# Side-chain replacements in a nanobody against Drosophila PLK4

The nanobody covered a mostly helical surface on a segment of the Drosophila melanogaster serine/threonine-protein kinase PLK4. This surface mixed charged, polar and nonpolar side chains and adjoined a nonpolar strand patch. All structures and binding effects described here were computed, and none was measured.

Target sequence: GPMGQNIPIKRINVPEIGIATELSHGVVQVQFYDGSVVSVIPSMQGGGITYTQPNGTSTHFGKGDDLPFPVRDRVGQIPNIQLKLKTAPLLGS

Starting nanobody: EVQLVESGGGLVQAGESLRLSCAASGSISDANQVGWYRQPPGKQREGVAAIWPGDEITYAESVKGRFAISKANAKNTVYLQMNSLRPEDTAVYYCKVFLGLKIYWGQGTQVTVSS

Co-folded model of the target and the binder:
């Protein structure tokens, strides 16, 4: 398939939580204070989330999967962050 | 601005019960999360129980079947009923409220379970 570049188009700092980045293909990635990362996959690309622990280990959770408490805790913060990203300015070229 | 005050901690024997309360200074009905966390001696703070939008509840595996979280929105209060307590439940217990984009924490209440 074509090599789509997945580059940052928006970024916000969310005090006490971490840094959220929206990528050009619609993926939202949140790097939390402890170094863990959650990537939210748009439903048109299969949906679900990828959770990366601070040690680098990644696990994918599909729609409807049970989430361990640490993952659920992080995922639960994301809807408010996505709302704030909608009004964030685009990163410069 | 929300202030959270926990109460109900104490020293109990294994097998006994305690009920923790968290009084919020303002409305928690719109919170995206209310929850209880604990920090055992020498360990990192860990999640215990949380209520999410739609009244969905999550428990840590170690407390399922023994602990029950609830809230009374009219009283701006979150509760944690802790049954069948074990020595490993010994920790400082913290109330958390996630409202808007801000996380609020209480000062904590000590729970000590002797064998």
């Amino acid at each position: 398939g074509p090599m789509g570049q997945n580059i940052p188009i928006k970024r916000i700092n969310v005090p006490e939580i971490g840094i959220a980045t929206e990528l050009s293909h619609g993926v939202v990635q949140v790097q939390f204070y402890d170094g863990s990362v959650v990537s939210v996959i748009p439903s048109m690309q299969g949906g679900g989330i990828t959770y990366t622990q601070p040690n680098g280990t990644s696990t994918h959770f599909g729609k409807g999967d049970d989430l361990p408490f640490p993952v659920r805790d992080r995922v639960g913060q994301i809807p408010n962050i996505q709302l704030k990203l909608k009004t964030a300015p685009l990163l410069g070229s | 601005e929300v202030q959270l005050v926990e109460s109900g901690g104490g020293l109990v024997q294994a097998g006994e019960s305690l009920r923790l309360s968290c009084a919020a200074s303002g409305s928690i009905s719109d919170a995206n999360q209310v929850g209880w966390y604990r920090q055992p001696p020498g360990k990192q703070r860990e999640g215990v129980a949380a209520i999410w939008p739609g009244d969905e509840i999550t428990y840590a595996e170690s407390v399922k079947g023994r602990f029950a979280i609830s809230k009374a929105n009219a009283k701006n209060t979150v509760y944690l009923q802790m049954n069948s307590l074990r020595p490993e439940d010994t920790a400082v217990y913290y109330c958390k409220v996630f409202l808007g984009l801000k996380i609020y924490w209480g000062q904590g209440t000590q729970v000590t379970v002797s064998s």

Numbering runs sequentially along each chain and follows no antibody scheme. Every replacement was made in the nanobody and compared with the current lead, the best design up to that point.

## Trial 1: Gln33 to Ile

Gln33, in CDR1, hydrogen-bonded to target Asp73. With Ile in its place, the current lead was predicted to remain by far the better binder. The variant could not be placed reliably on the target. Ile cannot make that hydrogen bond, which may have mattered in this sequence.

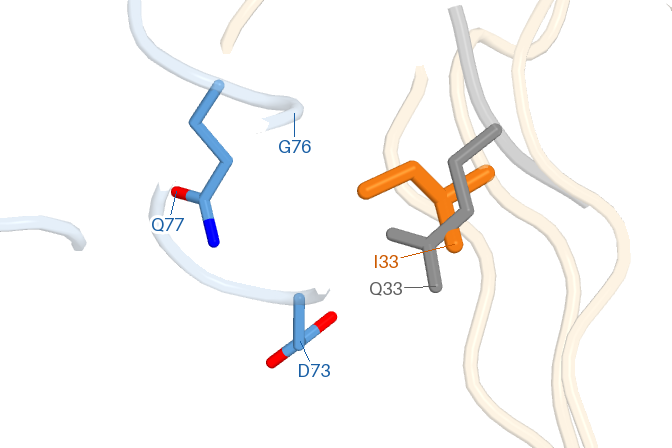
Gln33 to Ile beside target Asp73, Gly76 and Gln77, with the old side chain gray, the new one orange and target residues blue. Each close-up shows one of several predicted models, with close polar atoms joined by dashes; the discussion ignores those that don't recur across predictions.

## Trial 2: Ser29 to Ala and Trp52 to Phe

Ser29, in CDR1, had no lasting target contact, while Trp52, in CDR2, lay against target Arg72, Asp73 and Gly76. In simulations of the complex, the variant bound far more favorably, and it became the current lead with both replacements.

Ala29 stayed off the target, Phe52 kept the same partners, and nanobody Thr58 gained contact with Arg72. The smaller ring may have fitted the helix better, though this trial could not separate the two replacements.

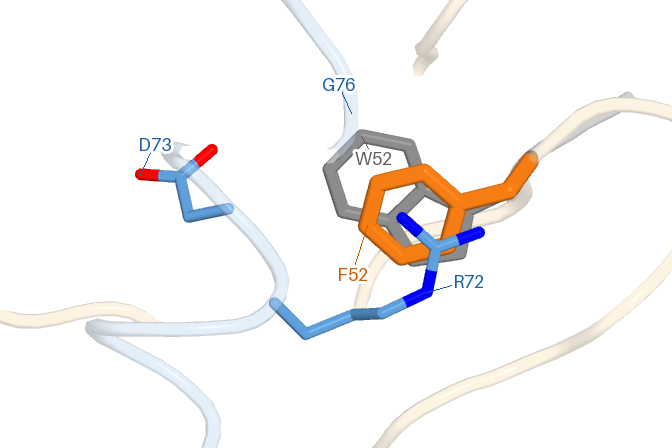
Trp52 to Phe with target Arg72, Asp73 and Gly76.

## Trial 3: Asp55 to Gly and Ile103 to Lys

Asp55, in CDR2, made no persistent contact, and Ile103, in CDR3, rested on target Ile17. Once both were replaced, the nanobody became a much weaker predicted binder.

Lys103 hydrogen-bonded to target Gln77 instead, and nanobody Gln33 gained a bond to the Asp73 backbone. These bonds may have been a poor exchange for nonpolar packing, or Gly55, still off the target, may have loosened its loop.

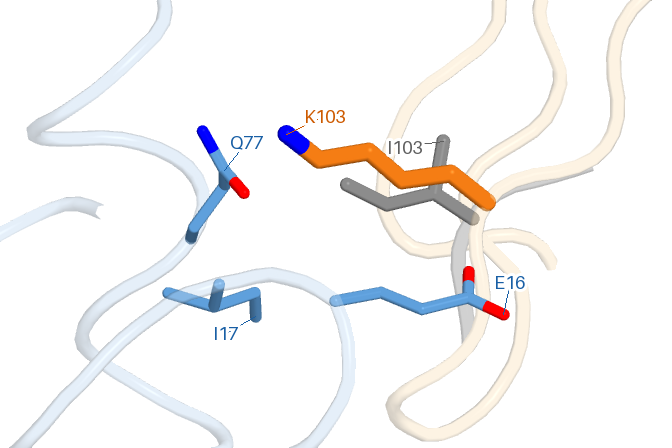
Ile103 to Lys with target Glu16, Ile17 and Gln77.

## Trial 4: Asn32 to Asp and Phe52 to Trp

Asn32, in CDR1, hydrogen-bonded to target Asn80, and Phe52 covered target Arg72, Asp73 and Gly76. The current lead was expected to bind far better than this variant.

Both new residues kept those partners, but nanobody Thr58 lost Arg72 and the backbone of nanobody Gly100 lost its bond to Asn80. The added charge and larger ring may have unsettled neighboring contacts.

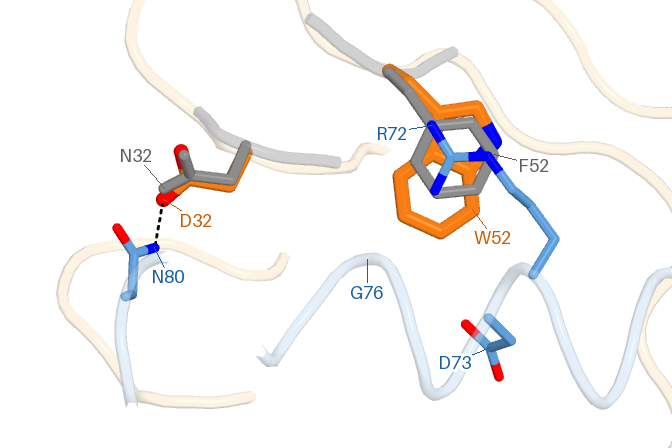
Phe52 to Trp and Asn32 to Asp with target Arg72, Asp73, Gly76 and Asn80.

## Trial 5: Leu101 to Asn

Leu101, in CDR3, nestled among target Val14, Asn80, Ile81 and Lys84. In simulations, the Asn variant bound far less favorably than the current lead.

Asn101 reached only Asn80 and Lys84, and the neighboring Gly100 lost its backbone bond to Asn80. A polar amide probably could not replace Leu against the hydrophobic Val14 and Ile81.

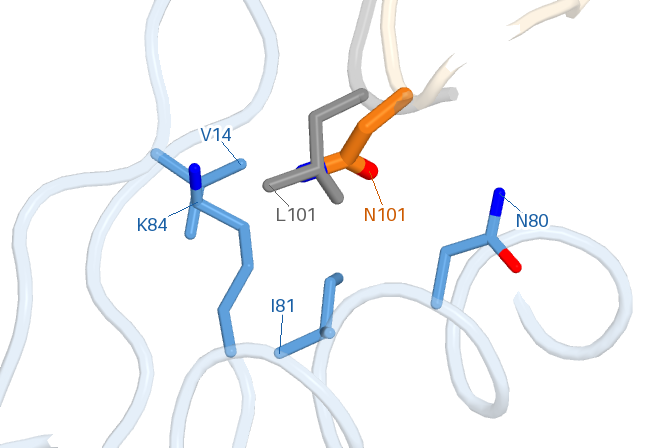
Leu101 to Asn with target Val14, Asn80, Ile81 and Lys84.

## Trial 6: Phe98 to Glu and Lys102 to Arg

In CDR3, Phe98 lay across target Ile17 and Gln77, while Lys102 had no stable partner. With both replacements introduced, predicted binding became much weaker.

Glu98 only grazed Gln77, and Arg102 stayed unengaged. Trading a ring for a charge beside nonpolar Ile17 was the likelier cause, although it was not isolated.

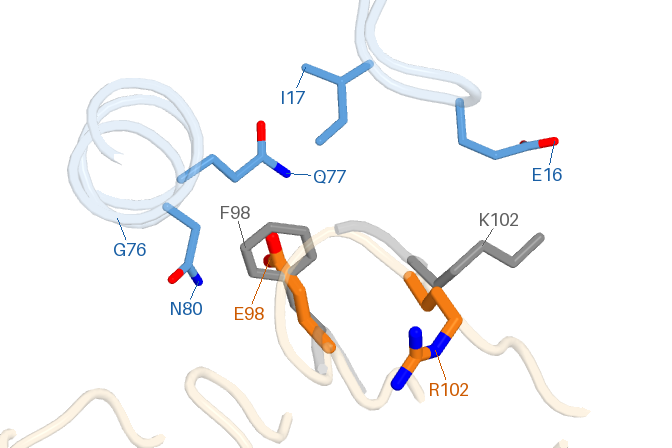
Phe98 to Glu and Lys102 to Arg with target Glu16, Ile17, Gly76, Gln77 and Asn80.

## Trial 7: Thr58 to Ile

Thr58, in CDR2, touched target Phe69 and Arg72. The Ile variant was predicted to roughly match the current lead, which was retained.

Ile58 kept Phe69 but lost Arg72. Both side chains are branched and offer carbon to the Phe69 ring, which may explain the tolerance.

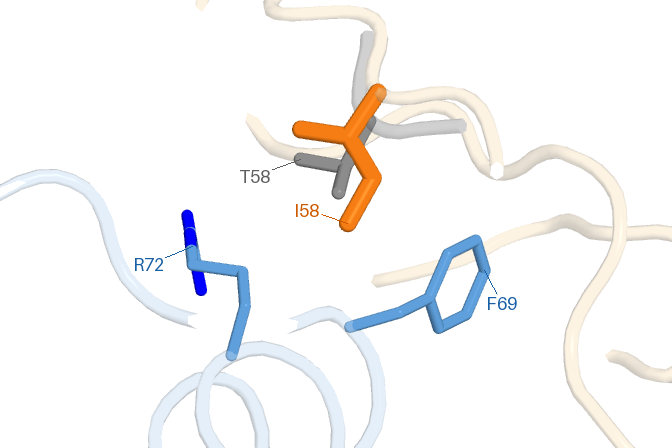
Thr58 to Ile with target Phe69 and Arg72.

## Trial 8: Asn32 to Gly and Leu101 to Trp

Asn32 bonded to target Asn80, and Leu101 contacted target Val14, Asn80, Ile81 and Lys84. The simulated variant bound far less favorably than the current lead.

Gly32 merely brushed Gly76 and Asn80, while Trp101 met target Val14, Pro15 and Lys84 but left Asn80 and Ile81. Either the missing amide or the oversized ring could have been responsible.

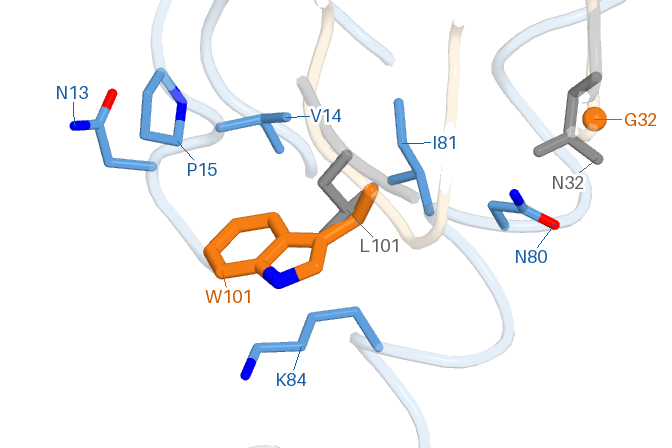
Leu101 to Trp and Asn32 to Gly with target Asn13, Val14, Pro15, Asn80, Ile81 and Lys84.

## Trial 9: Asn32 to Tyr

This trial replaced only Asn32, the hydrogen-bond partner of target Asn80. Once Tyr was introduced, the nanobody became a far weaker predicted binder. No dependable binding arrangement emerged, so crowding by the ring was only a possible explanation.

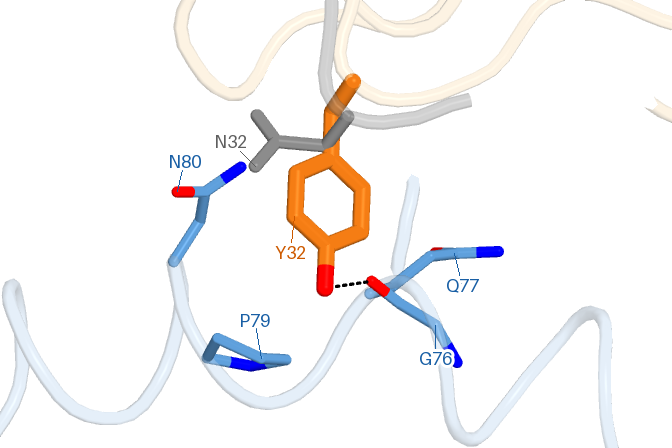
Asn32 to Tyr with target Gly76, Gln77, Pro79 and Asn80.

## Trial 10: Ala50 to Ser and Phe98 to Tyr

Ala50, in CDR2, sat against target Phe69, and Phe98 against target Ile17 and Gln77. The current lead was predicted to stay far ahead of this variant, whose placement was uncertain. Each replacement added a hydroxyl near nonpolar target surface, and either might have been costly to bury.

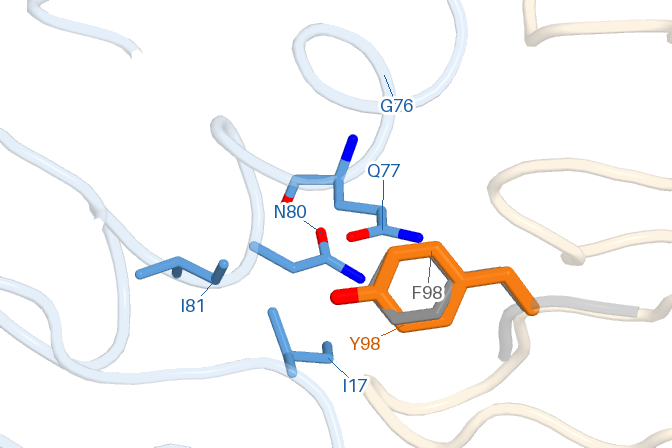
Phe98 to Tyr, with the variant overlaid on the earlier design's pose, beside target Ile17, Gly76, Gln77, Asn80 and Ile81.

## Trial 11: Leu101 to Tyr

Leu101 bridged target Val14 on the strand and Asn80, Ile81 and Lys84 on the helix. In simulations, the Tyr variant bound much less favorably than the current lead.

Tyr101 kept only Asn80 and Lys84. Like Asn and Trp, it missed Ile81, suggesting that the site needed the compact, branched shape of Leu as well as its hydrophobicity.

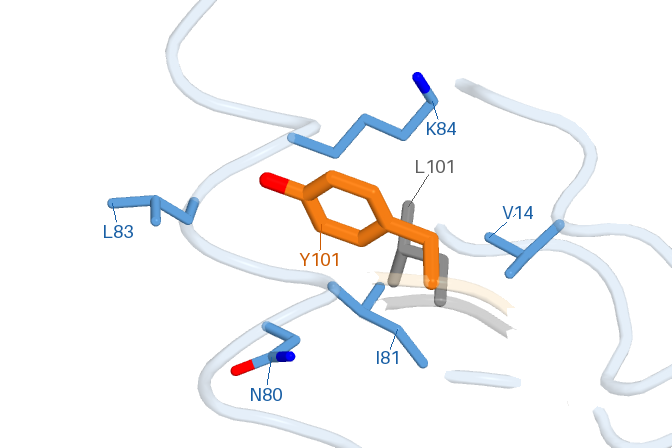
Leu101 to Tyr with target Val14, Asn80, Ile81, Leu83 and Lys84.

## Trial 12: Tyr59 to Trp and Gly100 to Ala

Tyr59, in CDR2, skimmed target Phe69, and the backbone of Gly100, in CDR3, bonded to target Asn80. Once both were replaced, predicted binding became weaker.

Trp59 remained marginal, while Ala100 held no lasting contact. The bond to Asn80 may have required a backbone shape that Gly adopts more easily, though Trp59 could also have contributed.

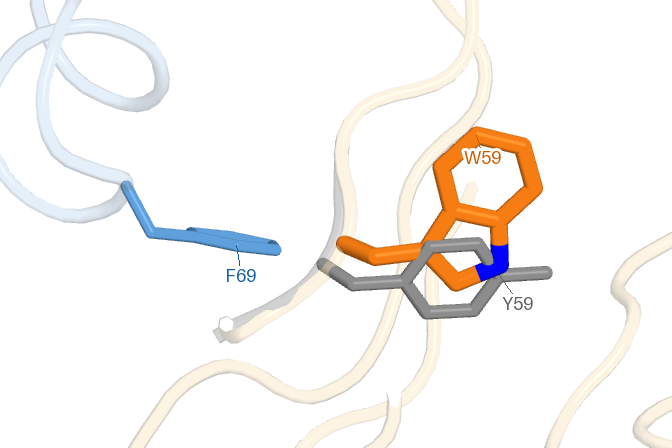
Tyr59 to Trp with target Phe69.

## Trial 13: Glu56 to Asp and Phe98 to Leu

Glu56, in CDR2, formed a salt bridge with target Arg72, and Phe98 contacted target Ile17 and Gln77. The current lead was expected to remain the better binder.

Asp56 preserved the salt bridge, but Leu98 touched only Gln77. Leu may have been too short to reach Ile17, although a cost from the shorter acid could not be excluded.

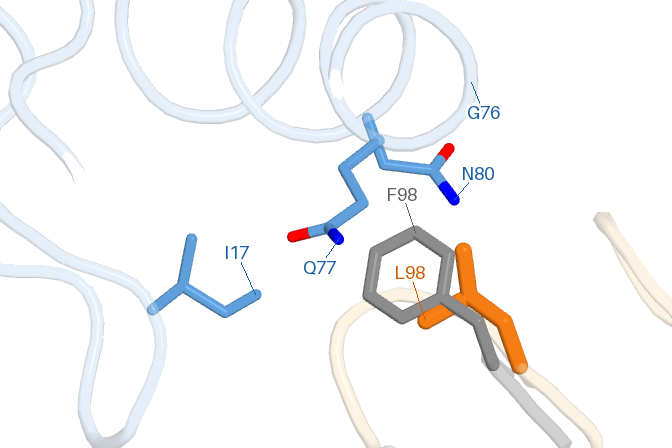
Phe98 to Leu with target Ile17, Gly76, Gln77 and Asn80.

## Trial 14: Phe98 to Asp

Here Phe98, which spanned target Ile17 and Gln77, was replaced alone. In simulations, the Asp variant bound far less favorably than the current lead.

Asp98 found no lasting partner, and the nanobody shifted. Its Asn32 lost the bond to target Asn80, and its Phe52 left Asp73 and Gly76. The Phe98 ring therefore seemed to help position the other loops.

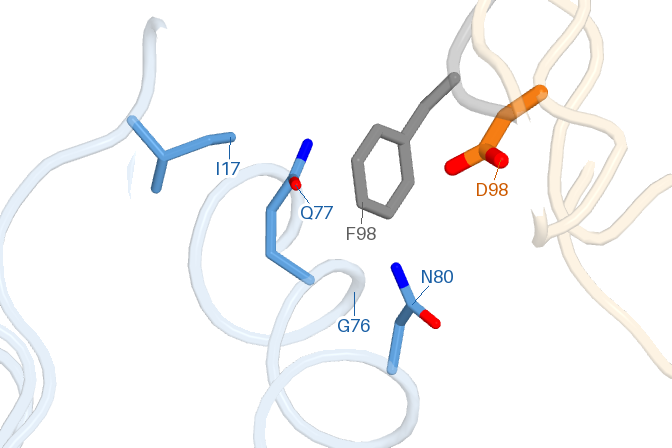
Phe98 to Asp with target Ile17, Gly76, Gln77 and Asn80.

## Trial 15: Gln33 to Tyr and Glu56 to Tyr

In the current lead, Gln33 bonded to target Asp73 and touched Gly76, while Glu56 paired with target Arg72. With both tyrosines introduced, the nanobody became a much weaker predicted binder.

The complex could not be modelled with confidence. Crowding at position 33 and the loss of charge at position 56 were both plausible causes.

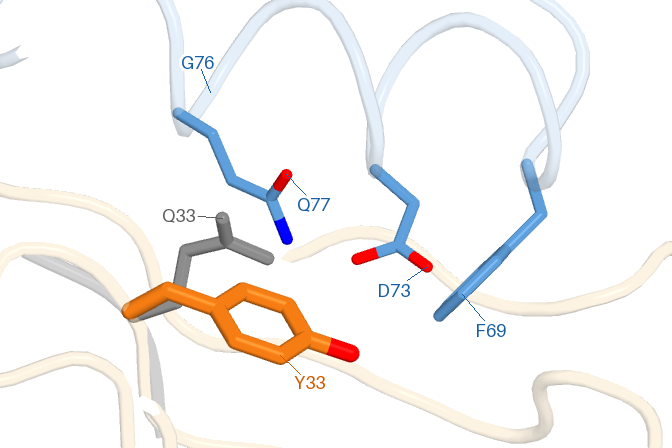
Gln33 to Tyr, with the variant overlaid on the earlier design's pose, beside target Phe69, Asp73, Gly76 and Gln77.

## Trial 16: Phe52 to Trp

Phe52, lying on target Arg72, Asp73 and Gly76, was returned to Trp while Ala29 stayed. The current lead was predicted to remain the better binder.

Trp52 kept those partners, but nanobody Thr58 again lost Arg72. This credited Phe52 with at least part of the gain in trial 2, perhaps through better fit. The larger drop in trial 4 suggested that Asp32 had carried its own cost.

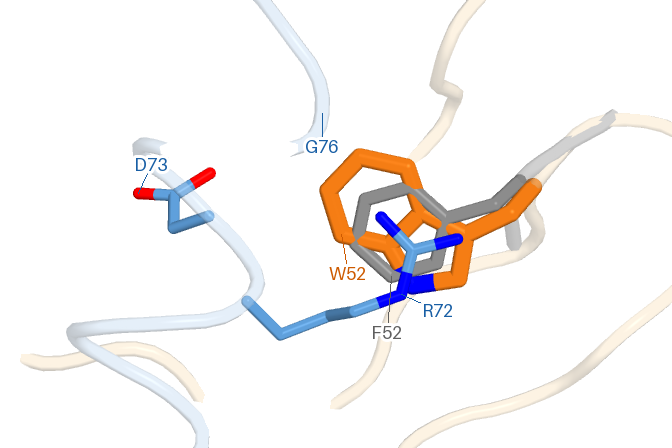
Phe52 to Trp with target Arg72, Asp73 and Gly76.

## Trial 17: Asn32 to Trp

Asn32 offered its amide to target Asn80. In simulations, the Trp variant bound far less favorably than the current lead, and its position on the target was unresolved. Together with the Asp, Gly and Tyr variants, this suggested a preference for a small, neutral hydrogen-bonding side chain.

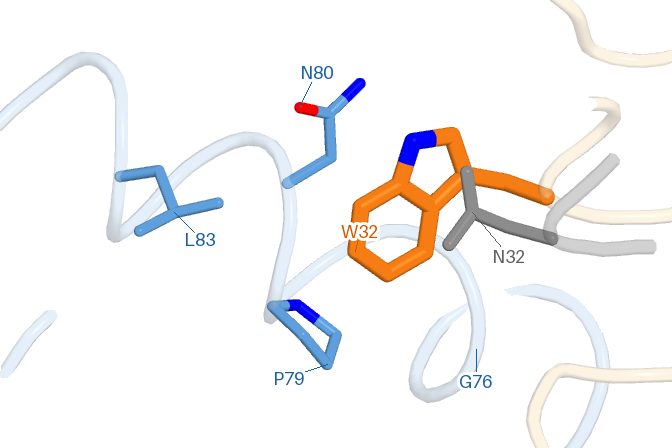
Asn32 to Trp with target Gly76, Pro79, Asn80 and Leu83.

## Trial 18: Tyr59 to Leu

Tyr59 made only glancing contact with target Phe69. Once Leu was introduced, predicted binding was neither appreciably tighter nor weaker, and the current lead stayed. Leu59 was equally peripheral, so the ring probably contributed little.

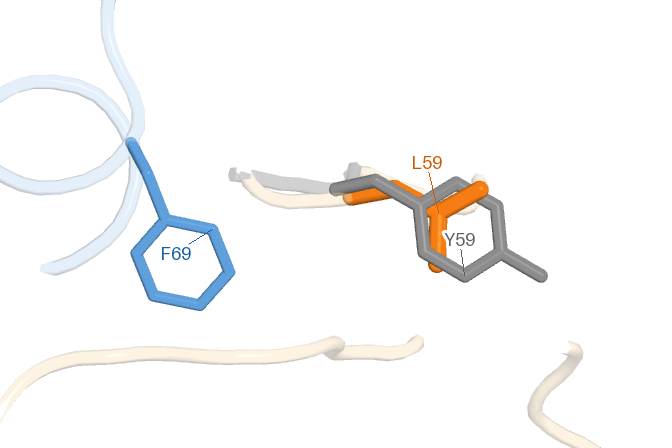
Tyr59 to Leu with target Phe69.

## Trial 19: Gln33 to Ile

Gln33, bonded to target Asp73 and touching Gly76, was replaced as in trial 1, now alongside Ala29 and Phe52. The variant was predicted to outperform the current lead and took its place.

Ile33 lay against Asp73 and Gly76, while nanobody Phe52 lost Gly76 and Thr58 lost Arg72. Nanobody Tyr37 and Lys96 still supplied polar partners for Asp73. The smaller ring at position 52 may have made room for branched Ile, but the contacts alone did not explain the reversal from trial 1.

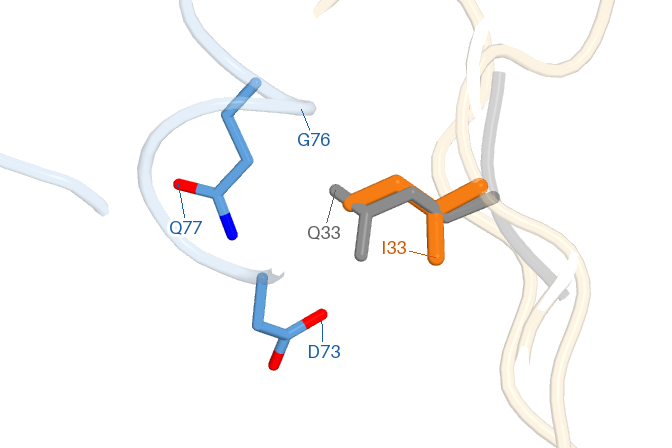
Gln33 to Ile with target Asp73, Gly76 and Gln77.

## The resulting design

The best design carried Ser29 to Ala, Gln33 to Ile and Trp52 to Phe. It was predicted to bind far better than the starting nanobody, and its interface was modelled with confidence.

Final nanobody: EVQLVESGGGLVQAGESLRLSCAASGSIADANIVGWYRQPPGKQREGVAAIFPGDEITYAESVKGRFAISKANAKNTVYLQMNSLRPEDTAVYYCKVFLGLKIYWGQGTQVTVSS

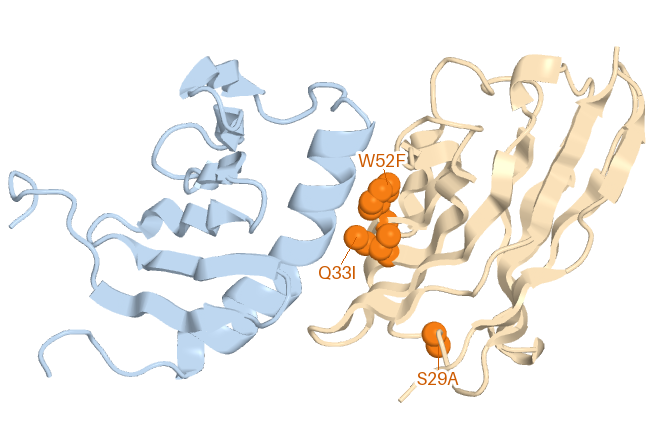
The whole final complex, with the target pale blue, the nanobody pale orange and the side chains that differ from the start as orange spheres.

## What this target wants from a binder

The predictions favored hydrophobic side chains of particular shapes in CDR3: Phe98 across target Ile17 and Gln77, and Leu101 against target Val14 and Ile81. Target Asn80 was best served by the amide of nanobody Asn32 and the backbone of Gly100.

Along the helix, they favored Phe over Trp at nanobody position 52, and Ile at position 33 only in the design already carrying Ala29 and Phe52. Target Arg72 paired with an acid at position 56, and target Phe69 met nanobody Tyr37, Ala50, Phe52 and Thr58. Target Asp73 was held by framework Tyr37 and CDR3 Lys96, neither of which was varied.

Ile at position 58 and Leu at position 59 were tolerated without predicted gain. The predictions argued against large rings at positions 32 and 101, a polar amide at 101 and acids at 98. They also favored retesting a replacement after nearby residues had changed.